Mutations in a minibinder against a Bacteroidales 3'-5' exonuclease

The target was a 3'-5' exonuclease from Bacteroidales.

Target sequence: MRILIFDTETGGTNPYANDILQLSFQIVDGNTFQTIREVNYYFPWPENKYRVQWGAVQVNGLTEEFLATQVLSDRYEALNDFIDELIECDLCVAHNGDFDKNFINATARREGIYPFEWPKMIDTMKTTVNLCQLSSRGCGRGNKWPKLIELAECLRINTDDINLHDSSADVELTKRCFLYLLERKFYRL

Starting binder sequence: QGVDFPKSEAADQEDIEESNKKDEIIAAGDVSGEEAERLQAQKQEIYARIEERQDRRERVKRALQ

Folding the sequences together gives this model.
Amino acid sequence: MRILIFDTETGGTNPYANDILQLSFQIVDGNTFQTIREVNYYFPWPENKYRVQWGAVQVNGLTEEFLATQVLSDRYEALNDFIDELIECDLCVAHNGDFDKNFINATARREGIYPFEWPKMIDTMKTTVNLCQLSSRGCGRGNKWPKLIELAECLRINTDDINLHDSSADVELTKRCFLYLLERKFYRL
Amino acid sequence: QGVDFPKSEAADQEDIEESNKKDEIIAAGDVSGEEAERLQAQKQEIYARIEERQDRRERVKRALQ
Repeated sequence: MRILIFDTETGGTNPYANDILQLSFQIVDGNTFQTIREVNYYFPWPENKYRVQWGAVQVNGLTEEFLATQVLSDRYEALNDFIDELIECDLCVAHNGDFDKNFINATARREGIYPFEWPKMIDTMKTTVNLCQLSSRGCGRGNKWPKLIELAECLRINTDDINLHDSSADVELTKRCFLYLLERKFYRL
Repeated sequence: QGVDFPKSEAADQEDIEESNKKDEIIAAGDVSGEEAERLQAQKQEIYARIEERQDRRERVKRALQ
């Protein structure tokens, strides 16, 4: 069994208006829970400046200057690498994974990549709403969706070595949360 | 070649703006998971409309080659 754990950092919140700036994933062995492969892709600043919003960059730190100092990947090649791994996995895991899935799907369409099928996804945000029991302020009075750091704090997972809003660090933290919950029988594989 | 779709593209922009408003509500973290799911479902309907318009534009472009 192979498990793909992934995260993206983006130039905004809209997959049709904004670009992915960083794509990170790990492949985890479903029997040993050891990381088989760890991947981080940074992408070039888009030629169309409107595809990156200043507010997003202020949050994630992925400025044009920062990206210029990194080894950059081609989007088409990186997405094919991700998709090739994804379709060979029995399970994928992400925190708020529909956000990243929407960005990956929309970006793949723009790159001319043929539609592909996603395996089962465990979303560590949606599945833990009632575990964390964080109050909402809106109508309905139900629990809110936990941010990744809030989940980690709820589970008492050490985050001292995690740089939030770096997708490779977020993949590692998501893996720690997922494996903890799996060990406690919260998830069944 | 040189074909444009100003009304269809404007509809995409309107849908993008509508989706962004829902994203702002979800990102603020002030809504329950149930309300966030409802907003997310509405976003997915918006995305389907955008994709359908994109596909239609591509079919027209190919037909004019």

All structures and changes in binding described here were computed, and none was measured.

1. Mutant: N20→D/Q44→I/Y47→R; predicted classification: strongly affinity-reducing. In the starting parent, binder N20 and Q44 hydrogen-bonded to target N14 and N102, respectively, and the ring of binder Y47 lay against target P15, Y16 and N102. The mutant could not be placed reliably on the target. Losing an amide at 44 or burying new charges may have hurt, but the effects were not separable.

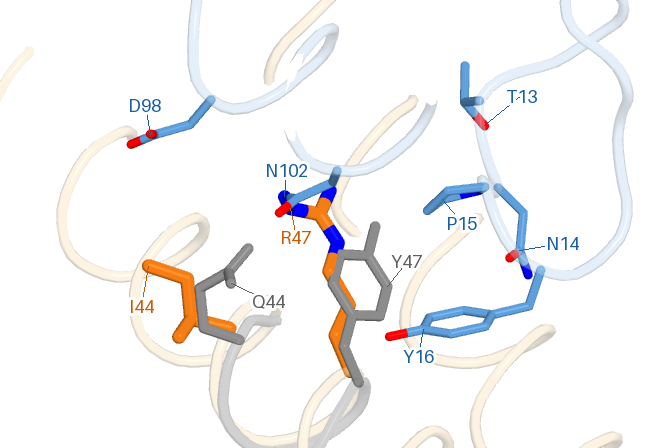
Y47→R and Q44→I near target T13, N14, P15, Y16, D98 and N102, with old side chains gray, new ones orange and target residues blue. Throughout, dashed lines are the polar contacts of just the one model drawn; a bond that most other predictions lack is treated as absent in the text.

2. In the A27→Q mutant, predicted recognition of the target improved over the parent. Binder A27, in the first helix, had no stable contact, whereas the longer glutamine just reached target T13. Binder S32 also gained contact with target R141, while binder D23 lost its hydrogen bond and packing with target T13. The benefit may have come from this rearrangement more than from the glutamine's faint contact. The mutant became the parent.

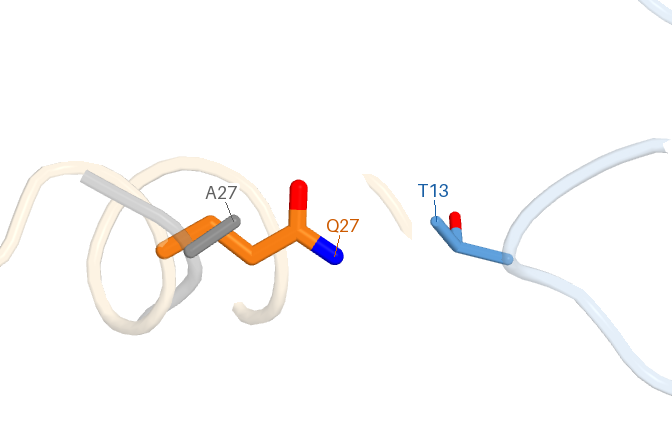
A27→Q beside target T13.

3. The computed binding call for L64→Q was a gain. Neither side chain engaged the target from this position near the binder's C-terminus, and binder D30 lost its packing against target R137. Glutamine generally suits an exposed site better than leucine, but the contacts did not explain the gain. The mutation was carried forward.

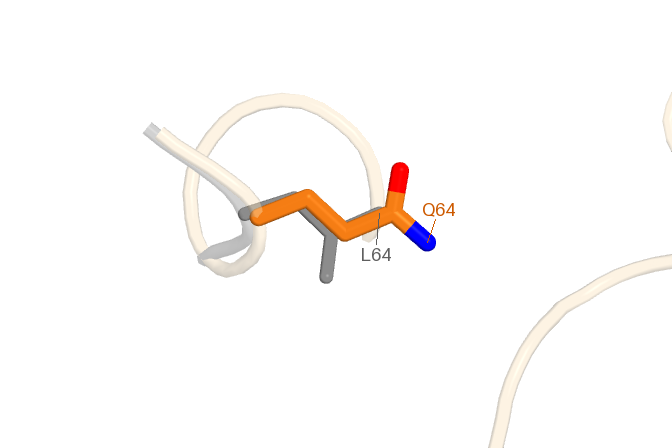
L64→Q, with no target residue close enough to be drawn.

4. Bearing V31→I, the binder was predicted to bind more strongly. The valine, in the loop between the binder's helices, only grazed target K144. Isoleucine kept that contact and also brushed target S136, G138 and C139. Its extra carbon probably fitted this target loop better while preserving a branched, nonpolar shape. The mutation was kept.

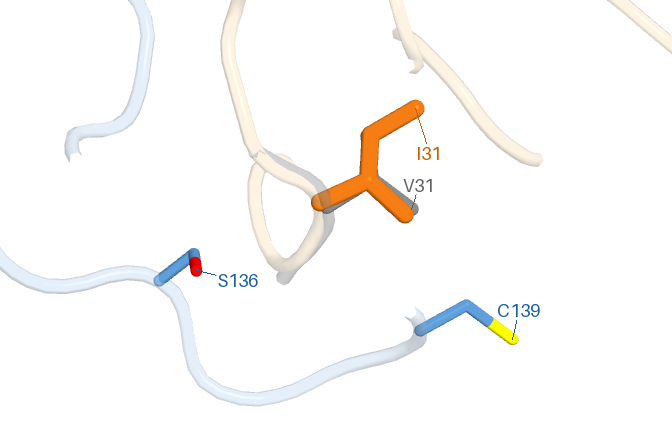
V31→I with target S136 and C139.

5. Mutant D30→S/E35→T/A36→L was classified by prediction as strongly affinity-reducing. In the parent, binder D30 made backbone hydrogen bonds with target R137 and G138, binder E35 lay against target C139 and G140 and bonded to the latter's backbone, and binder A36 rested on target W145. No dependable complex emerged for the mutant. The fit along this target loop may have been disrupted, though this mutant alone could not show which mutation was responsible. The parent was retained.

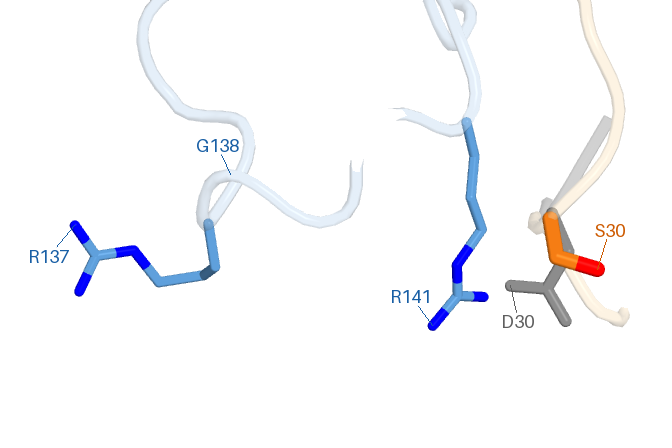
D30→S with target R137, G138 and R141.

6. In the K61→R mutant, modelled recognition was about equal to the parent's. The exchange preserved a positive charge late in the binder's second helix, where neither residue made a lasting target contact. It was not adopted.

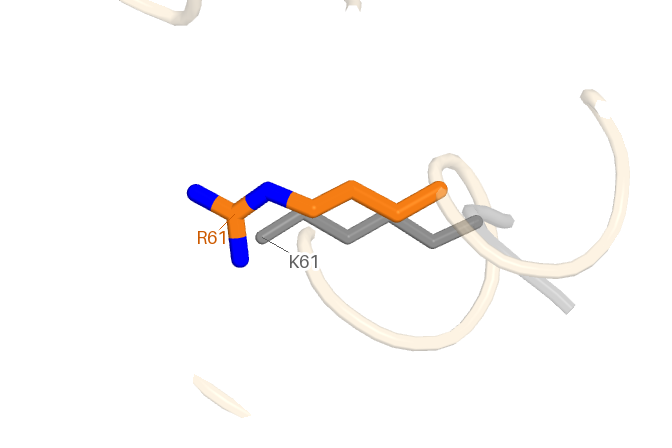
K61→R, with no target residue within drawing range.

7. The predicted binding call for A36→L alone was a large loss. Leucine still met target W145, as alanine had, but binder I26 lost contact with that tryptophan. Farther away, binder I16 left target A17, and binder S19 lost its hydrogen bond to target N14. Alanine probably allowed a close approach to the indole ring, whereas the bulkier leucine wedged the surfaces apart. The parent kept A36.

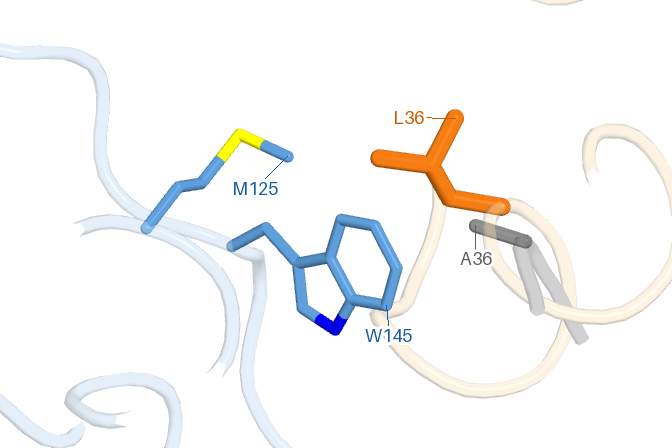
A36→L with target M125 and W145.

8. With Y47→F, the binder was expected to bind less strongly. Phenylalanine retained the tyrosine's contacts with target P15, Y16 and N102, but the hydrogen bond from binder S19 to target N14 disappeared, as did the backbone bond between binder D30 and target G138. The hydroxyl had no identified hydrogen-bond partner on the target, so it may have helped indirectly in seating the binder. The parent was unchanged.

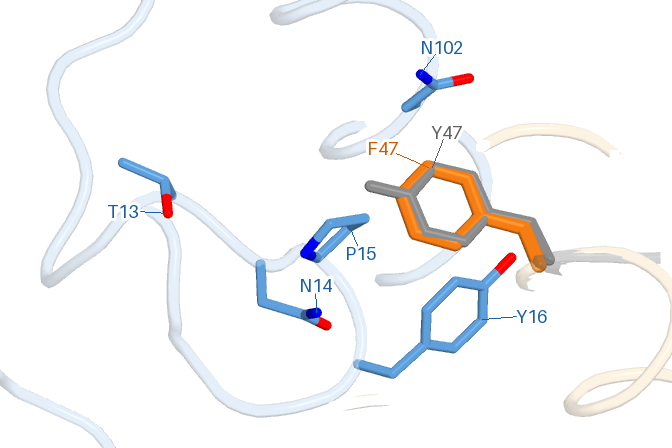
Y47→F among target T13, N14, P15, Y16 and N102.

9. Mutant: Y47→L; predicted classification: strongly affinity-reducing. Leucine touched target P15 and Y16 but no longer reached N102. Binder I16 lost target Y16, and binder S19 and N20 lost their hydrogen bonds to target N14. New bonds from binder N20, G29 and S32 to target T13, K144 and C139, respectively, evidently did not compensate. The milder loss with phenylalanine suggested that an aromatic ring's reach and flat face mattered here. Tyrosine was retained.

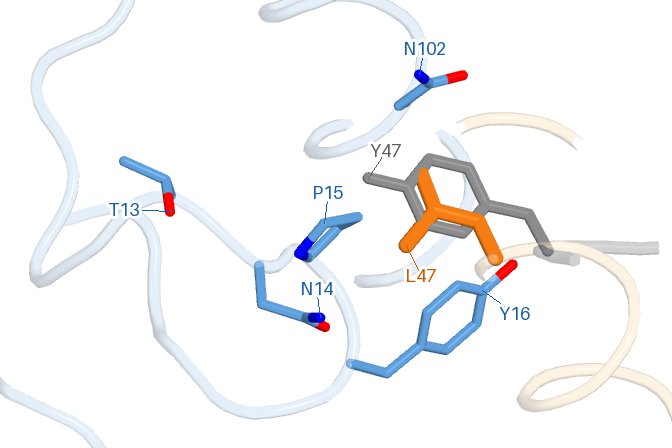
Y47→L among target T13, N14, P15, Y16 and N102.

10. In the N20→V/A36→I/D55→A mutant, predicted recognition was far poorer than in the parent. Valine could not replace the side-chain hydrogen bonding of binder N20 at target N14, isoleucine added bulk against target W145, and alanine removed the charge with which binder D55 paired with target R109. No reliable binding arrangement was found. Crowding at binder position 36 would fit the A36→L result, but none of these mutations was isolated, and none was kept.

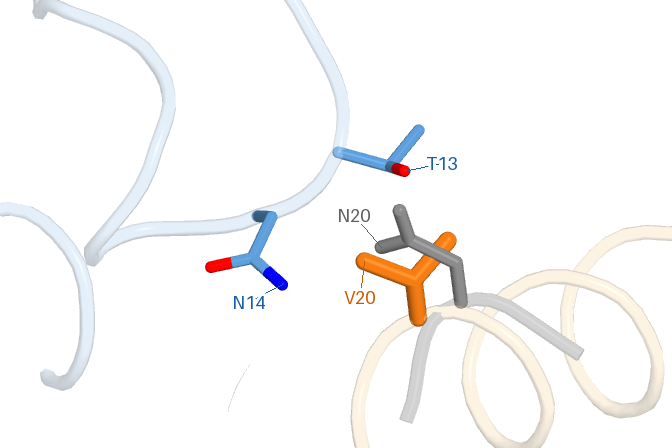
N20→V with target T13 and N14.

11. For S19→A, the computed binding call was a large loss. Binder S19 had hydrogen-bonded to target N14, whereas alanine, lacking the hydroxyl, only skimmed it. No other contact changed, which suggested that this small polar interaction was important in holding the first helix against the target. Serine stayed.

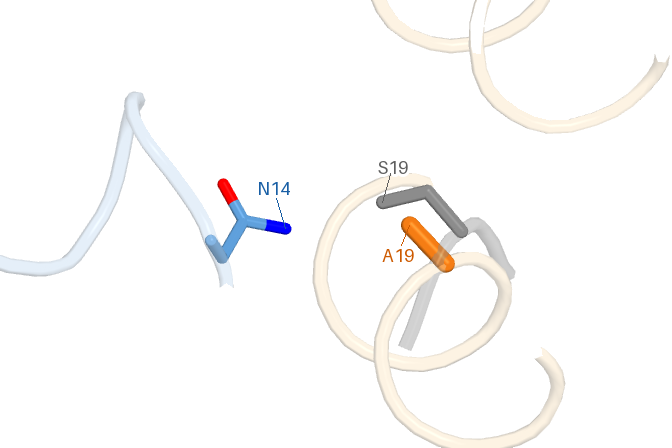
S19→A beside target N14.

12. Carrying D23→Q/E24→M/E34→G, the binder was predicted to bind more strongly. Binder D23 had made only glancing contact with target T13, while Q23 settled against both T13 and F99. Binder positions 24 and 34 had no persistent target contact before or after. Binder N20 gained a hydrogen bond to target T13, and binder E51 lost a backbone bond to target R109. The longer, neutral glutamine plausibly suited an aromatic neighbour better than aspartate did, but the gain belonged to the set. All three mutations entered the parent.

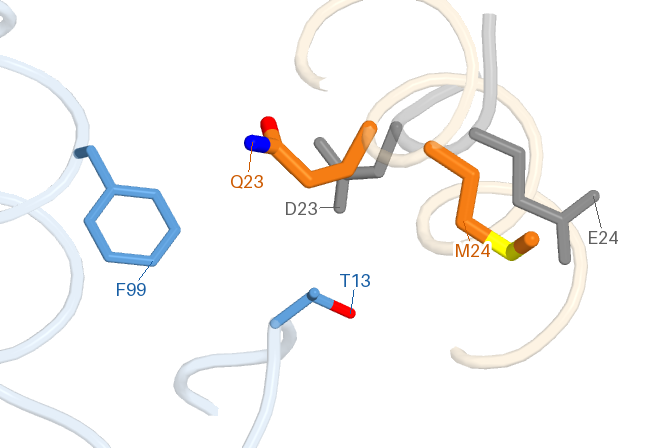
D23→Q and E24→M with target T13 and F99.

13. Mutant K43→R was predicted to be strongly affinity-reducing. Binder K43 had lightly touched target N102. Arginine instead hydrogen-bonded to the backbone of target T13, and binder E35 gained contact with target G140. However, binder I16 and S19 lost their hydrogen bonds to target N14, and I16 came away from target Y16. The larger guanidinium group apparently made its new bond at the cost of displacing the first helix. The parent was retained.

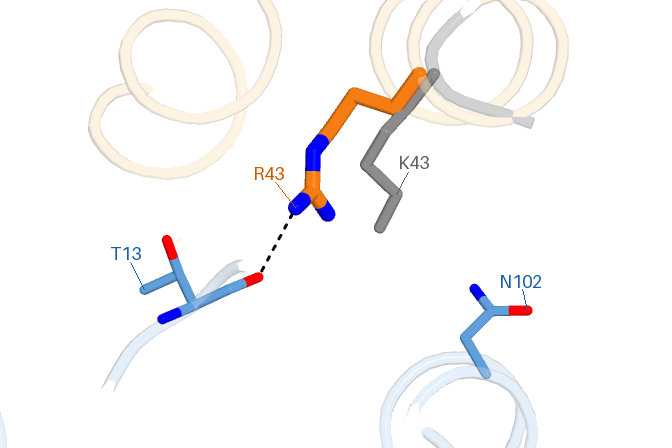
K43→R with target T13 and N102.

14. In the I31→Q mutant, modelled recognition was much poorer than in the parent. Binder I31 had only marginal contacts with target S136 and K144, yet with glutamine the binder had no trustworthy placement. Those contacts hardly explained so large an effect, although the valine and isoleucine results suggested that a branched, nonpolar residue helped shape or seat the binder's loop. Isoleucine stayed.

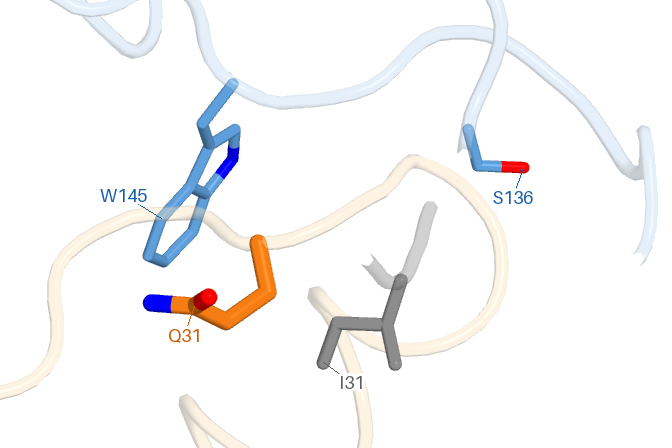
I31→Q laid onto the parent's pose, with target S136 and W145.

15. The predicted binding call for N20→S was essentially no change. Serine kept the hydrogen bond to target N14 but gave up the asparagine's packing there and its bond to target T13. Meanwhile, binder I31 gained packing and binder S32 a backbone bond with target C139, and binder Q40 bonded to target D98. Either these offset the losses, or the bond to target N14 was what mattered most. The mutation was not adopted.

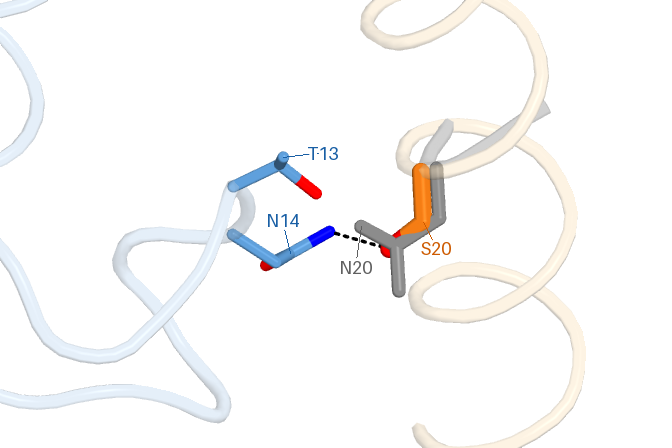
N20→S with target T13 and N14.

The best design was mutant 12, which carried D23→Q/E24→M/A27→Q/V31→I/E34→G/L64→Q relative to the start and was predicted to bind far better than the starting binder.

Final binder sequence: QGVDFPKSEAADQEDIEESNKKQMIIQAGDISGGEAERLQAQKQEIYARIEERQDRRERVKRAQQ

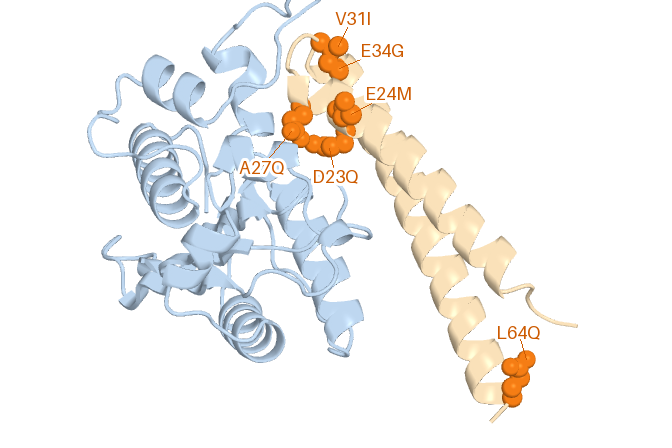
The whole final complex, with the target pale blue, the binder pale orange and the side chains that differ from the start as orange spheres.

The predictions favored a binder that held the target's T13–A17 loop from both helices. In the first helix, this meant a nonpolar I16, a hydroxyl at 19 and a small hydrogen-bonding residue at 20, either asparagine or serine, all meeting target N14. Binder Q23 lay against target T13 and F99, though it was never tested alone. In the second helix, tyrosine at 47 was preferred to phenylalanine and strongly preferred to leucine. Binder I50 and E51 met target Y16, binder Q44 bonded to target N102, binder Q54 and D55 engaged target R109, and binder E37 formed a salt bridge with target K126, but their individual contributions were not established.

At the target's S136–W145 loop, the predictions favored backbone hydrogen bonds from binder D30 and G33, isoleucine at binder position 31, and a small alanine at 36 sharing target W145 with binder I26. They disfavored extra bulk at binder position 36, glutamine at 31, arginine at 43 and removal of the hydroxyl at 19. New contacts elsewhere never made up for losing the hydrogen bond between binder S19 and target N14.